# Side-chain swaps in an antibody against a RelE/ParE family toxin

The target is an archaeal type II toxin-antitoxin system RelE/ParE family toxin: MYQVELTKLAKQFLKKLSQQNAELILKKVHTLRDNPFPKLKKLKGSKLWRLRIANYRAVIDVIISGKKIRVLRIGHRKNIY

The starting antibody Fv, numbered sequentially along each chain, is: VH: QVQLQESGPGLVKPSETLSLTCTVSGFSVSFYFLHWVRQAPGKGLEWLGVIRHYYGTSYNTPFTSRLTISVDTSKNQFSLKLSSVTAADTAVYYCARYQNGALDHWGQGTLVTVSS VL: EIVLTQSPDFQSVTPKEKVTITCRASQSVGTLLHWYQQKPDQSPKLLIKHASTLHSGIPSRFSGSGSGTDFTLTINSLEAEDAATYYCQQSNSSPLTFGQGTKLEIK

Structure prediction before any mutation:
């Protein structure tokens, strides 16, 4: 299974949300541990991936050699990047 | 089956630290929002704070300087420390799990009395 | 901080009657409002989540409604075991807050 980790920036975004919305995002991110790639879309011109969570998006780095999923940023779909 | 159980001393002297542990079974402390709530005798419910892996902690405003919530994943437990207690901290203390929008499982509660 | 005000504080009720308890929030909580039942010397028990969703194992005589600032818990055809204190709780904003409680007694 892949190990999930969140950056400080991603954690800070979650703390602005209701616990309901933070739980929604964390559950979806957790599903990536078994097989991340079917749930991810590659960002154009980048090594990074995007995960869709309702009206939120996560920017993700997948480190295959270390079996690590790094959540770099989380934002509202209109404000991601 | 999901279970939570509080443990710790029932009597604490004023100015000392109240320390409680919640032992859980049927789920991992690493994957849920985990809460402490208290109830003074004859009074309503008061939210103290929450801990969640990847998220950290959040405390109710009056307790930010005195309250520490922590987790021990190896023992599948989470804990509360409340420093500098007074008689106003006498209450039944509950641990609870958040899932699907609400606190769906609660411990039995443990009475802590602050008295000389 | 969001203050939740329940009404009434106390009600004495005849079995098989309909009971209505209200909860008013000082600012909008959307549908992130939940109801708990607490019997004497017991821990709280979740009844209704998200204003209107009945929790698993709760009898269908319990129902909830509302959104924004005004919420209602209804017990259709009250039973003796429903004597308890009822609390609303919001999870929209930190800190999480509870209403002051409504105590129901059976006549």
């Amino acid at each position: 299974m892949y190990q999930v980790e969140l950056t400080k920036l991603a954690k800070q975004f979650l703390k602005k949300l209701s616990q309901q919305n933070a739980e929604l995002i964390l559950k979806k991110v957790h599903t990536l541990r078994d097989n991340p790639f079917p749930k991810l879309k590659k960002l154009k011109g980048s090594k990074l991936w995007r995960l869709r969570i309702a009206n939120y998006r996560a920017v993700i780095d997948v480190i295959i050699s270390g079996k690590k999923i790094r959540v770099l940023r989380i934002g509202h779909r209109k404000n991601i990047y | 089956q999901v279970q939570l159980q509080e443990s710790g001393p029932g009597l604490v002297k004023p100015s000392e630290t109240l320390s409680l542990t919640c032992t859980v079974s049927g789920f991992s402390v690493s994957f849920y929002f985990l809460h402490w709530v208290r109830q003074a005798p004859g009074k309503g419910l008061e939210w103290l704070g929450v801990i969640r892996h990847y998220y950290g902690t959040s405390y109710n405003t009056p307790f930010t300087s005195r309250l520490t919530i922590s987790v021990d994943t190896s023992k599948n437990q989470f804990s509360l420390k409340l420093s500098s207690v007074t008689a106003a901290d006498t209450a039944v203390y509950y641990c609870a799990r958040y899932q699907n929008g609400a606190l769906d499982h609660w411990g039995q509660g443990t009475l802590v009395t602050v008295s000389s | 901080e969001i203050v939740l005000t329940q009404s009434p504080d106390f009600q004495s009720v005849t079995p098989k009657e309909k009971v209505t308890i209200t909860c008013r929030a000082s600012q909008s909580v959307g549908t992130l409002l939940h109801w708990y039942q607490q019997k004497p010397d017991q821990s709280p028990k979740l009844l209704i989540k998200h204003a209107s969703t009945l929790h698993s194992g709760i009898p269908s005589r319990f129902s909830g409604s509302g959104s924004g600032t005004d919420f209602t818990l209804t017990i259709n055809s009250l039973e003796a075991e429903d004597a308890a204190t009822y609390y609303c709780q919001q999870s929209n904003s930190s800190p999480l807050t509870f209403g002051q409680g409504t105590k129901l007694e059976i006549k």

Nothing here is measured in a laboratory: structures and outcomes alike are computer predictions.

## Heavy Y98F

Heavy Y98, in CDR-H3, lies against target Q19, Q20 and E23 and hydrogen-bonds to the Q20 backbone. What happens when Y98F removes its hydroxyl?

Predicted affinity rises sharply, and this design becomes the current lead. The ring stays against target Q19 and Q20, giving up the hydrogen bond and the E23 contact. Burying the hydroxyl may cost more than its bond repays.

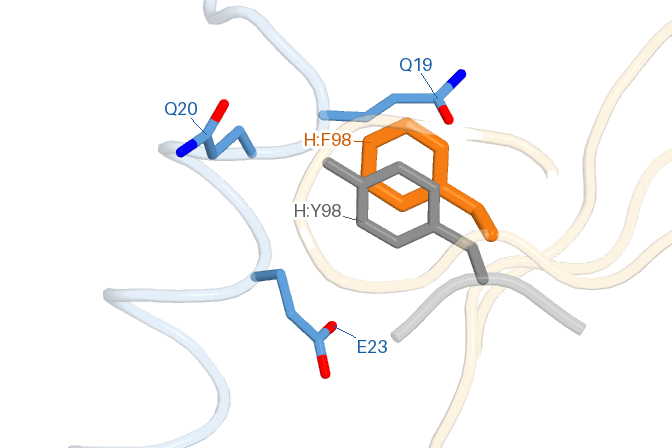
Heavy Y98F, with the old side chain in gray, the new one in orange, and target Q19, Q20 and E23 in blue. These views use one predicted model apiece and draw its polar contacts as dashes; the text counts only contacts that most of the models share.

## Heavy R52K

In the current lead, heavy R52 of CDR-H2 forms a salt bridge with target E23 and rests on L26. Can lysine do the same job?

Predicted binding is much weaker, so arginine stays. No reliable bound arrangement emerges. Charge alone seems insufficient, perhaps because arginine's longer reach and flat guanidinium let it serve both target residues.

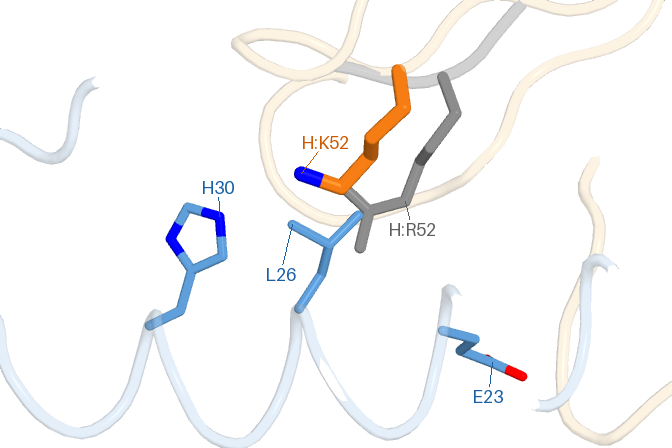
Heavy R52K beside target E23, L26 and H30.

## Heavy R52Y and F98Y

Heavy R52 engages target E23 and L26, while heavy F98 covers target Q19 and Q20. What if both become tyrosine?

The modelled interaction gets far weaker, and neither swap is kept. The new contacts are uncertain. Losing the salt bridge and restoring the less favorable hydroxyl at heavy 98 could both contribute.

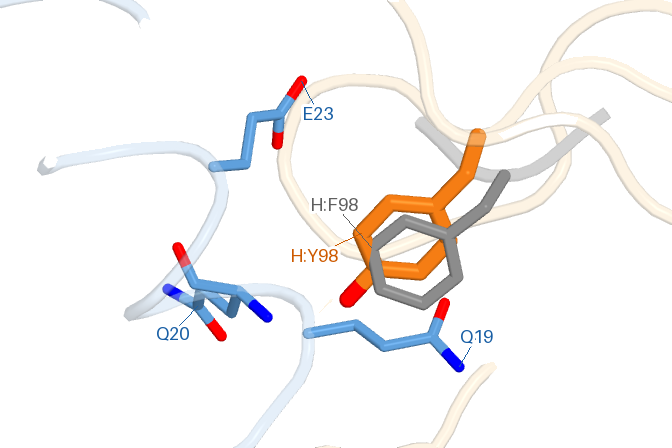
Heavy F98Y beside target Q19, Q20 and E23.

## Heavy Y54R

Heavy Y54, in CDR-H2, sits on target V4, L6 and L26. How does arginine fare there?

Predicted affinity falls steeply, leaving the current lead unchanged. The antibody cannot be placed with confidence, but a charged group is probably a poor partner for this hydrophobic patch.

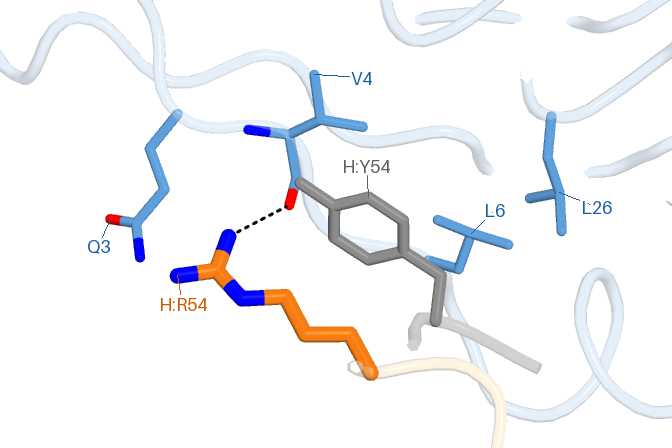
Heavy Y54R with target Q3, V4, L6 and L26.

## Heavy Y55W and F98L

Heavy Y55 of CDR-H2 leans on target L14 and K15, and heavy F98 on target Q19 and Q20. What comes of enlarging the first to tryptophan and shrinking the second to leucine?

This design has far lower predicted affinity and is set aside. Its placement is unclear. Tryptophan may crowd its site and leucine may cover less surface, but the pair cannot separate those effects.

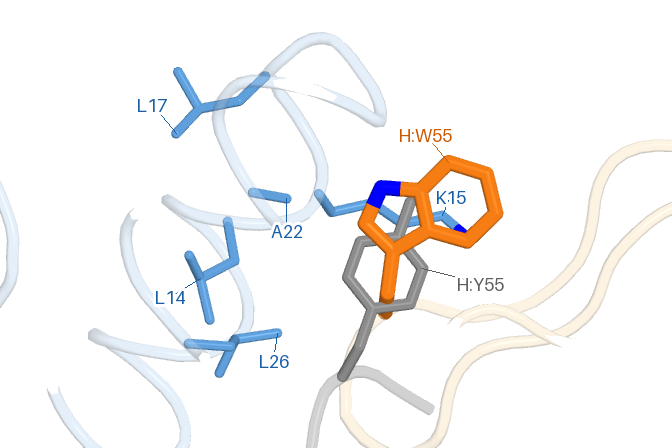
Heavy Y55W with target L14, K15, L17, A22 and L26.

## Heavy Y55D

Heavy Y55 touches target L14 and the positively charged K15. Does a negatively charged aspartate suit that spot?

The modelled interaction gets much weaker, and tyrosine remains. There is no dependable structure to inspect. The ring probably benefits from covering the leucine and the lysine's hydrocarbon stem, which a short carboxylate side chain cannot do.

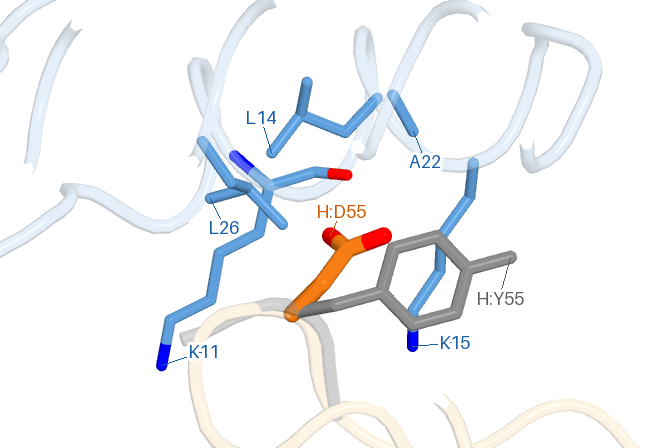
Heavy Y55D, laid onto the earlier design's pose, near target K11, L14, K15, A22 and L26.

## Heavy H53V

Heavy H53, in CDR-H2, only grazes target L26. What does a small, branched valine change?

Predicted affinity is about the same, and the current lead keeps histidine. Valine brushes target L26 just as lightly, suggesting that neither side chain contributes much.

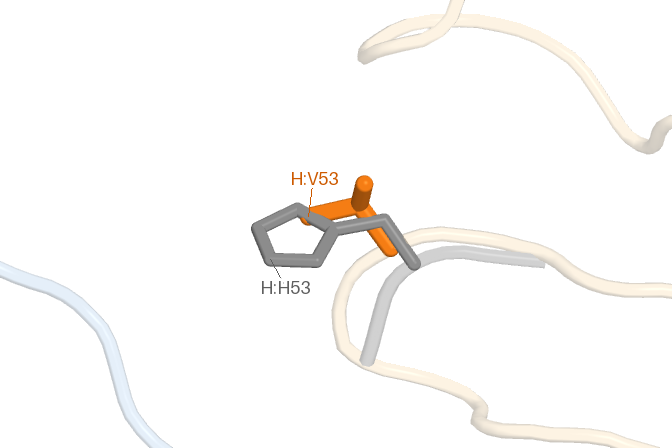
Heavy H53V, with no target residue close enough to be drawn.

## Heavy Y55W

Heavy Y55 lies on target L14 and K15. What does tryptophan do here as the only swap?

Predicted binding is far weaker, so the swap is dropped. Tryptophan reaches the same residues, but neighboring heavy Y54 loses its contacts with target V4 and L26. The larger ring appears to fit at its neighbor's expense.

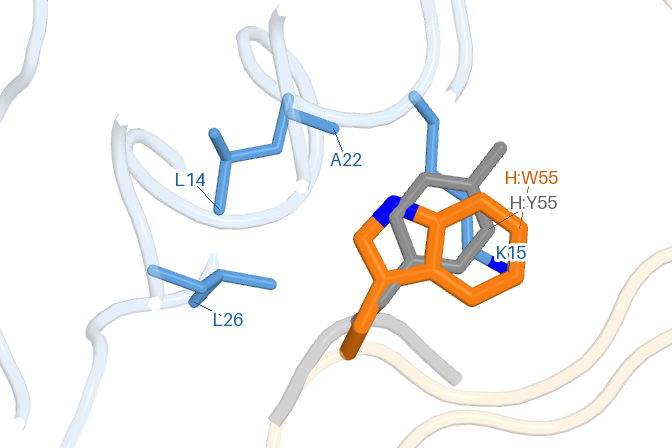
Heavy Y55W with target L14, K15, A22 and L26.

## Heavy S58Y and light N92Q

Heavy S58, in CDR-H2, has no consistent target contact, and light N92, in CDR-L3, just skims target S18. What follows when they grow into tyrosine and glutamine?

Predicted affinity is higher, and both swaps enter the current lead. Heavy Y58 brushes target K15, and light Q92 brushes target L17 and S18. Elsewhere, heavy Y54 gains a hydrogen bond to target H30, while target Q20 gains packing from light L32 and a hydrogen bond from light S91. The benefit may come from the whole interface settling, and neither swap can be credited alone.

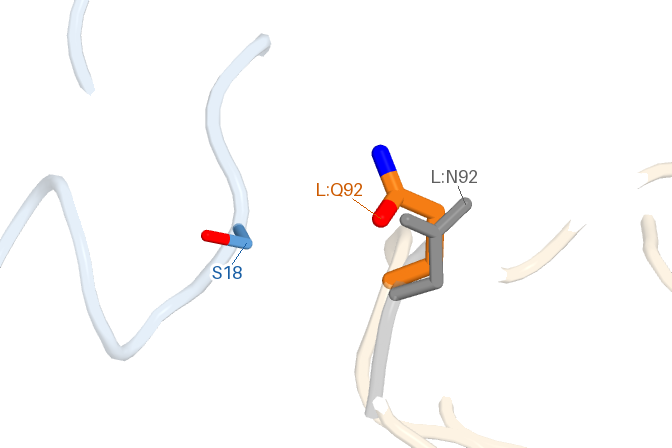
Light N92Q beside target S18.

## Heavy H53V and Y55W

Heavy H53 still grazes target L26, and heavy Y55 now covers target L14, K15 and A22. How do valine and tryptophan fare together in this setting?

Predicted affinity falls, and the current lead stands. Valine makes no lasting contact. Tryptophan touches target L14, K15 and L26 and makes a backbone hydrogen bond to K15. However, heavy Y54 loses target L26 and its bond to H30, and light L32 slips off target Q20. As before, tryptophan seems to disturb its neighbor.

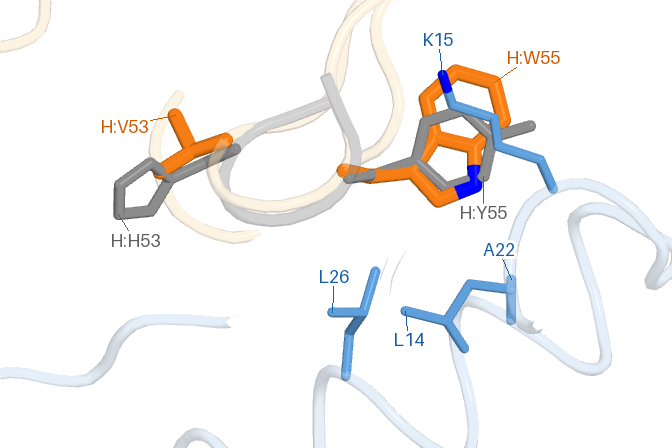
Heavy Y55W and H53V with target L14, K15, A22 and L26.

## Heavy Y55H and light S91T

Heavy Y55 rests on target L14, K15 and A22, and light S91 of CDR-L3 hydrogen-bonds to target Q20. Histidine retains a ring and threonine a hydroxyl, so how does the pair compare?

Predicted binding is much weaker, and both swaps are left behind. No trustworthy contacts can be read. The smaller, more polar ring may cover its patch poorly, or threonine's methyl may crowd the hydrogen bond.

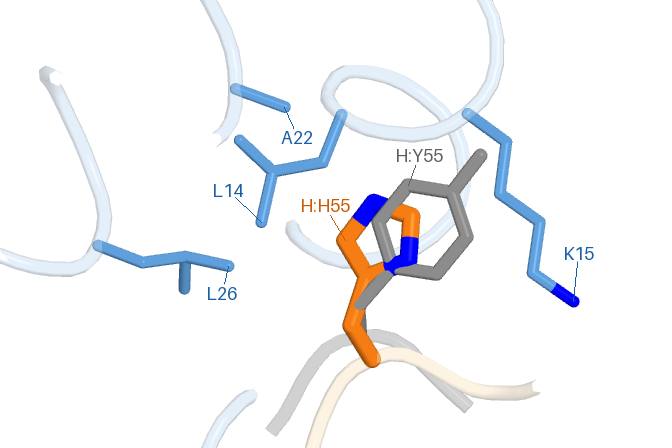
Heavy Y55H with target L14, K15, A22 and L26.

## Heavy F33Y

Heavy F33, in CDR-H1, lies along a target helix, touching Q19, A22, E23 and L26. What does adding a hydroxyl do?

Predicted affinity falls a long way, so phenylalanine stays. The bound arrangement is uncertain, but a ring this enclosed plausibly has no room for an extra polar group.

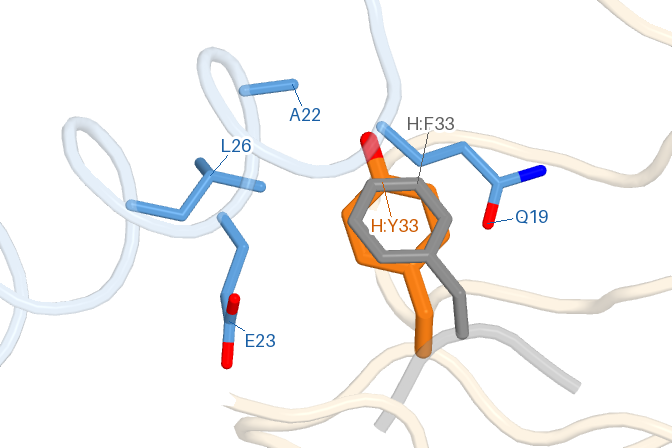
Heavy F33Y with target Q19, A22, E23 and L26.

## Light L32I

Light L32, in CDR-L1, sits against target Q20. Does it matter that isoleucine branches closer to the backbone?

The modelled interaction gets weaker, and leucine is retained. Isoleucine hardly reaches target Q20, and the hydrogen bonds from light S91 to target Q20 and heavy Y54 to target H30 disappear. The altered shape may shift how the antibody sits.

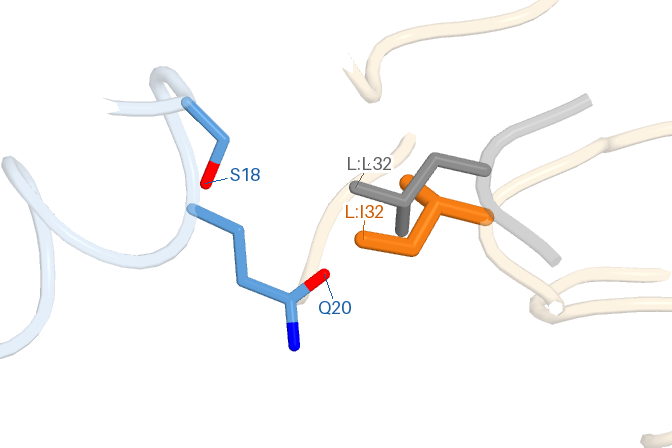
Light L32I beside target S18 and Q20.

## Heavy Y55K and G101R

Heavy Y55 covers target L14, K15 and A22, while heavy G101 of CDR-H3 skims target Q20. What if both carry a positive charge?

Predicted affinity is far lower, and the current lead is unchanged. The design has no convincing placement. Repulsion from this lysine-rich target, loss of the ring and arginine's bulk are all possible causes.

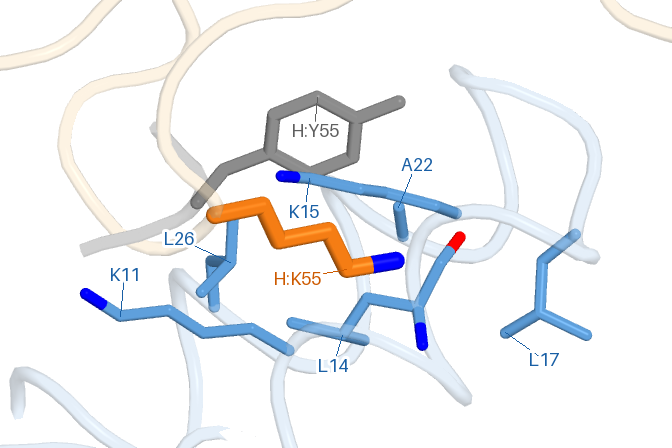
Heavy Y55K, laid onto the earlier design's pose, near target K11, L14, K15, L17, A22 and L26.

## Heavy H35A and light L32Y

Heavy H35, in CDR-H1, hydrogen-bonds to target Q19, and light L32 touches target Q20. What results from trimming the first to alanine and enlarging the second to tyrosine?

The modelled interaction gets far weaker, so neither swap carries forward. Alanine loses hold of target Q19, while tyrosine covers target S18 and Q20. Heavy Y55 gains target L26, and the backbones of heavy N100 and G101 bond to target E23. Yet heavy R52 loses its salt bridge, and heavy Y54 leaves target L6 and L26. The new contacts seem to be worth less than those they displace.

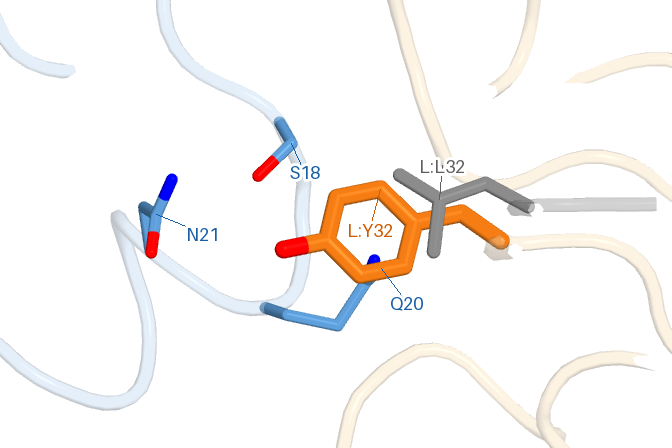
Light L32Y beside target S18, Q20 and N21.

## Heavy F31E

Heavy F31, in CDR-H1, rests against target H30. What happens when glutamate replaces the ring?

Predicted binding is stronger, making this design the current lead. Glutamate has no consistent target contact, and light L32 and S91 lose their packing and hydrogen bond with target Q20. The contacts do not explain the gain, though longer-range attraction to the positively charged target might.

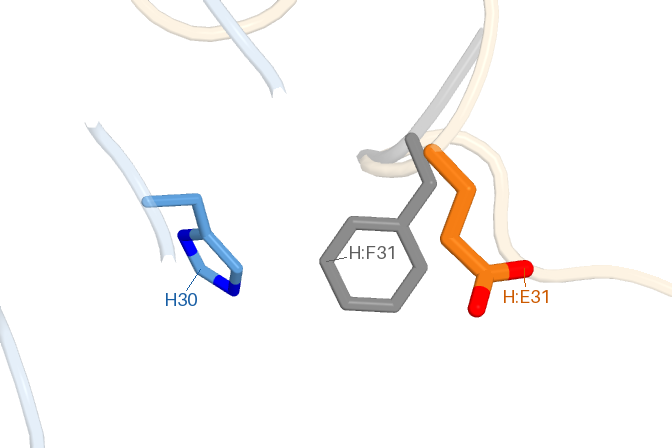
Heavy F31E beside target H30.

## Heavy G101V and light S94N

Heavy G101 only brushes target Q20, and light S94 of CDR-L3 only brushes target Q19. How does the design fare with valine and asparagine in their places?

Predicted affinity rises, and the current lead takes both swaps. Valine sits against target Q20, which heavy F98 gives up. Asparagine hydrogen-bonds to target Q19 and the K15 backbone, and heavy Y55 picks up target A22. Turning marginal contacts into firm ones probably helps, although each swap's share is unknown.

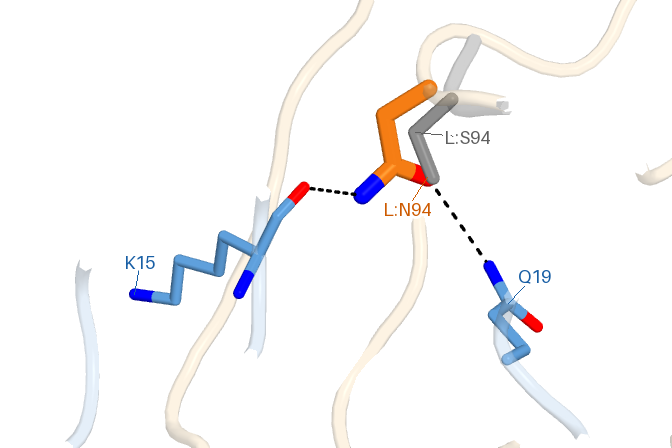
Light S94N beside target K15 and Q19.

## Heavy Y54T and light L32I

Heavy Y54 now spans target V4, L6, L26 and H30 and hydrogen-bonds to H30, while light L32 merely grazes target S18 and Q20. What do threonine and isoleucine do here?

Predicted affinity is lower, and neither is adopted. Threonine keeps target V4 and the H30 bond but loses the other packing, and heavy R52 comes off target L26. Isoleucine grazes the same residues as leucine, and light Q92 gains a bond between its backbone and that of target S18. Lost hydrophobic cover is a likely cause, though light L32I is also unfavorable alone in an earlier design.

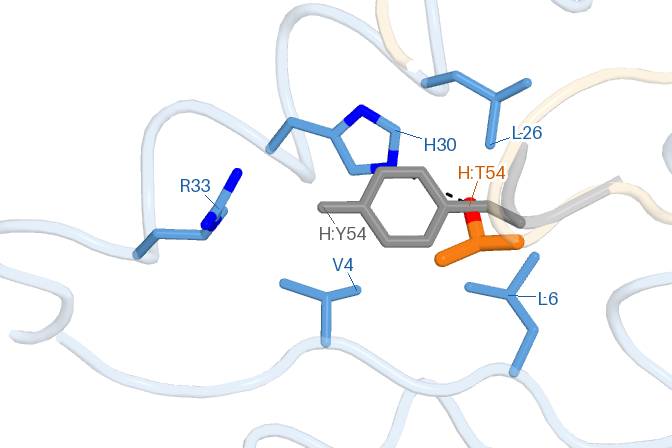
Heavy Y54T with target V4, L6, L26, H30 and R33.

## Heavy F31E, S58Y, Y98F and G101V with light N92Q and S94N

The best design overall carries these swaps and has far higher predicted affinity than the start: VH: QVQLQESGPGLVKPSETLSLTCTVSGFSVSEYFLHWVRQAPGKGLEWLGVIRHYYGTYYNTPFTSRLTISVDTSKNQFSLKLSSVTAADTAVYYCARFQNVALDHWGQGTLVTVSS VL: EIVLTQSPDFQSVTPKEKVTITCRASQSVGTLLHWYQQKPDQSPKLLIKHASTLHSGIPSRFSGSGSGTDFTLTINSLEAEDAATYYCQQSQSNPLTFGQGTKLEIK

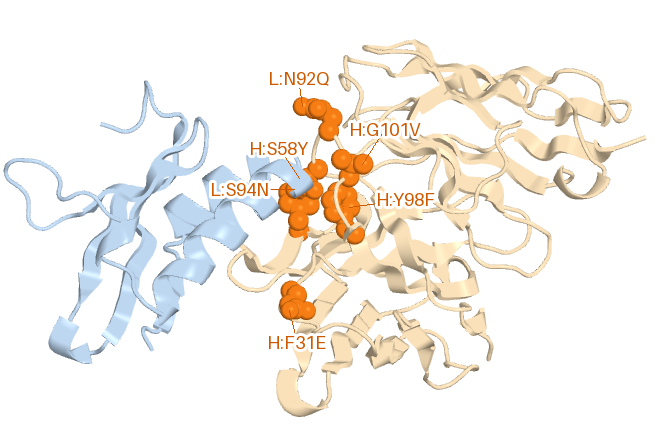
The whole final complex, with the target in pale blue, the binder in pale orange and side chains that differ from the start as orange spheres.

## What this target wants from a binder

The predictions favor closely fitted aromatic rings over the target's helical face and the adjoining strand. That means phenylalanine at heavy 33 and 98 near target Q19, tyrosine at heavy 54 across target V4, L6, L26 and H30, and tyrosine at heavy 55 across target L14, K15, A22 and L26. Arginine at heavy 52 supplies the salt bridge to target E23.

Around this core, the favored design offers target Q19 hydrogen bonds from heavy H35 and light N94, and covers target Q20 with heavy V101. It meets target K15 with the heavy Y58 ring and the heavy T57 backbone. Support for these positions comes from modelled contacts and paired swaps, so it is less direct. Glutamate is preferred to phenylalanine at heavy 31, and leucine to isoleucine at light 32.

The predictions argue against hydroxyls on the rings at heavy 33 and 98, lysine at heavy 52, tryptophan at heavy 55, and charged replacements for heavy Y54 or Y55. Even conservative swaps can be costly in this core, and a new contact has to be weighed against what its neighbors lose.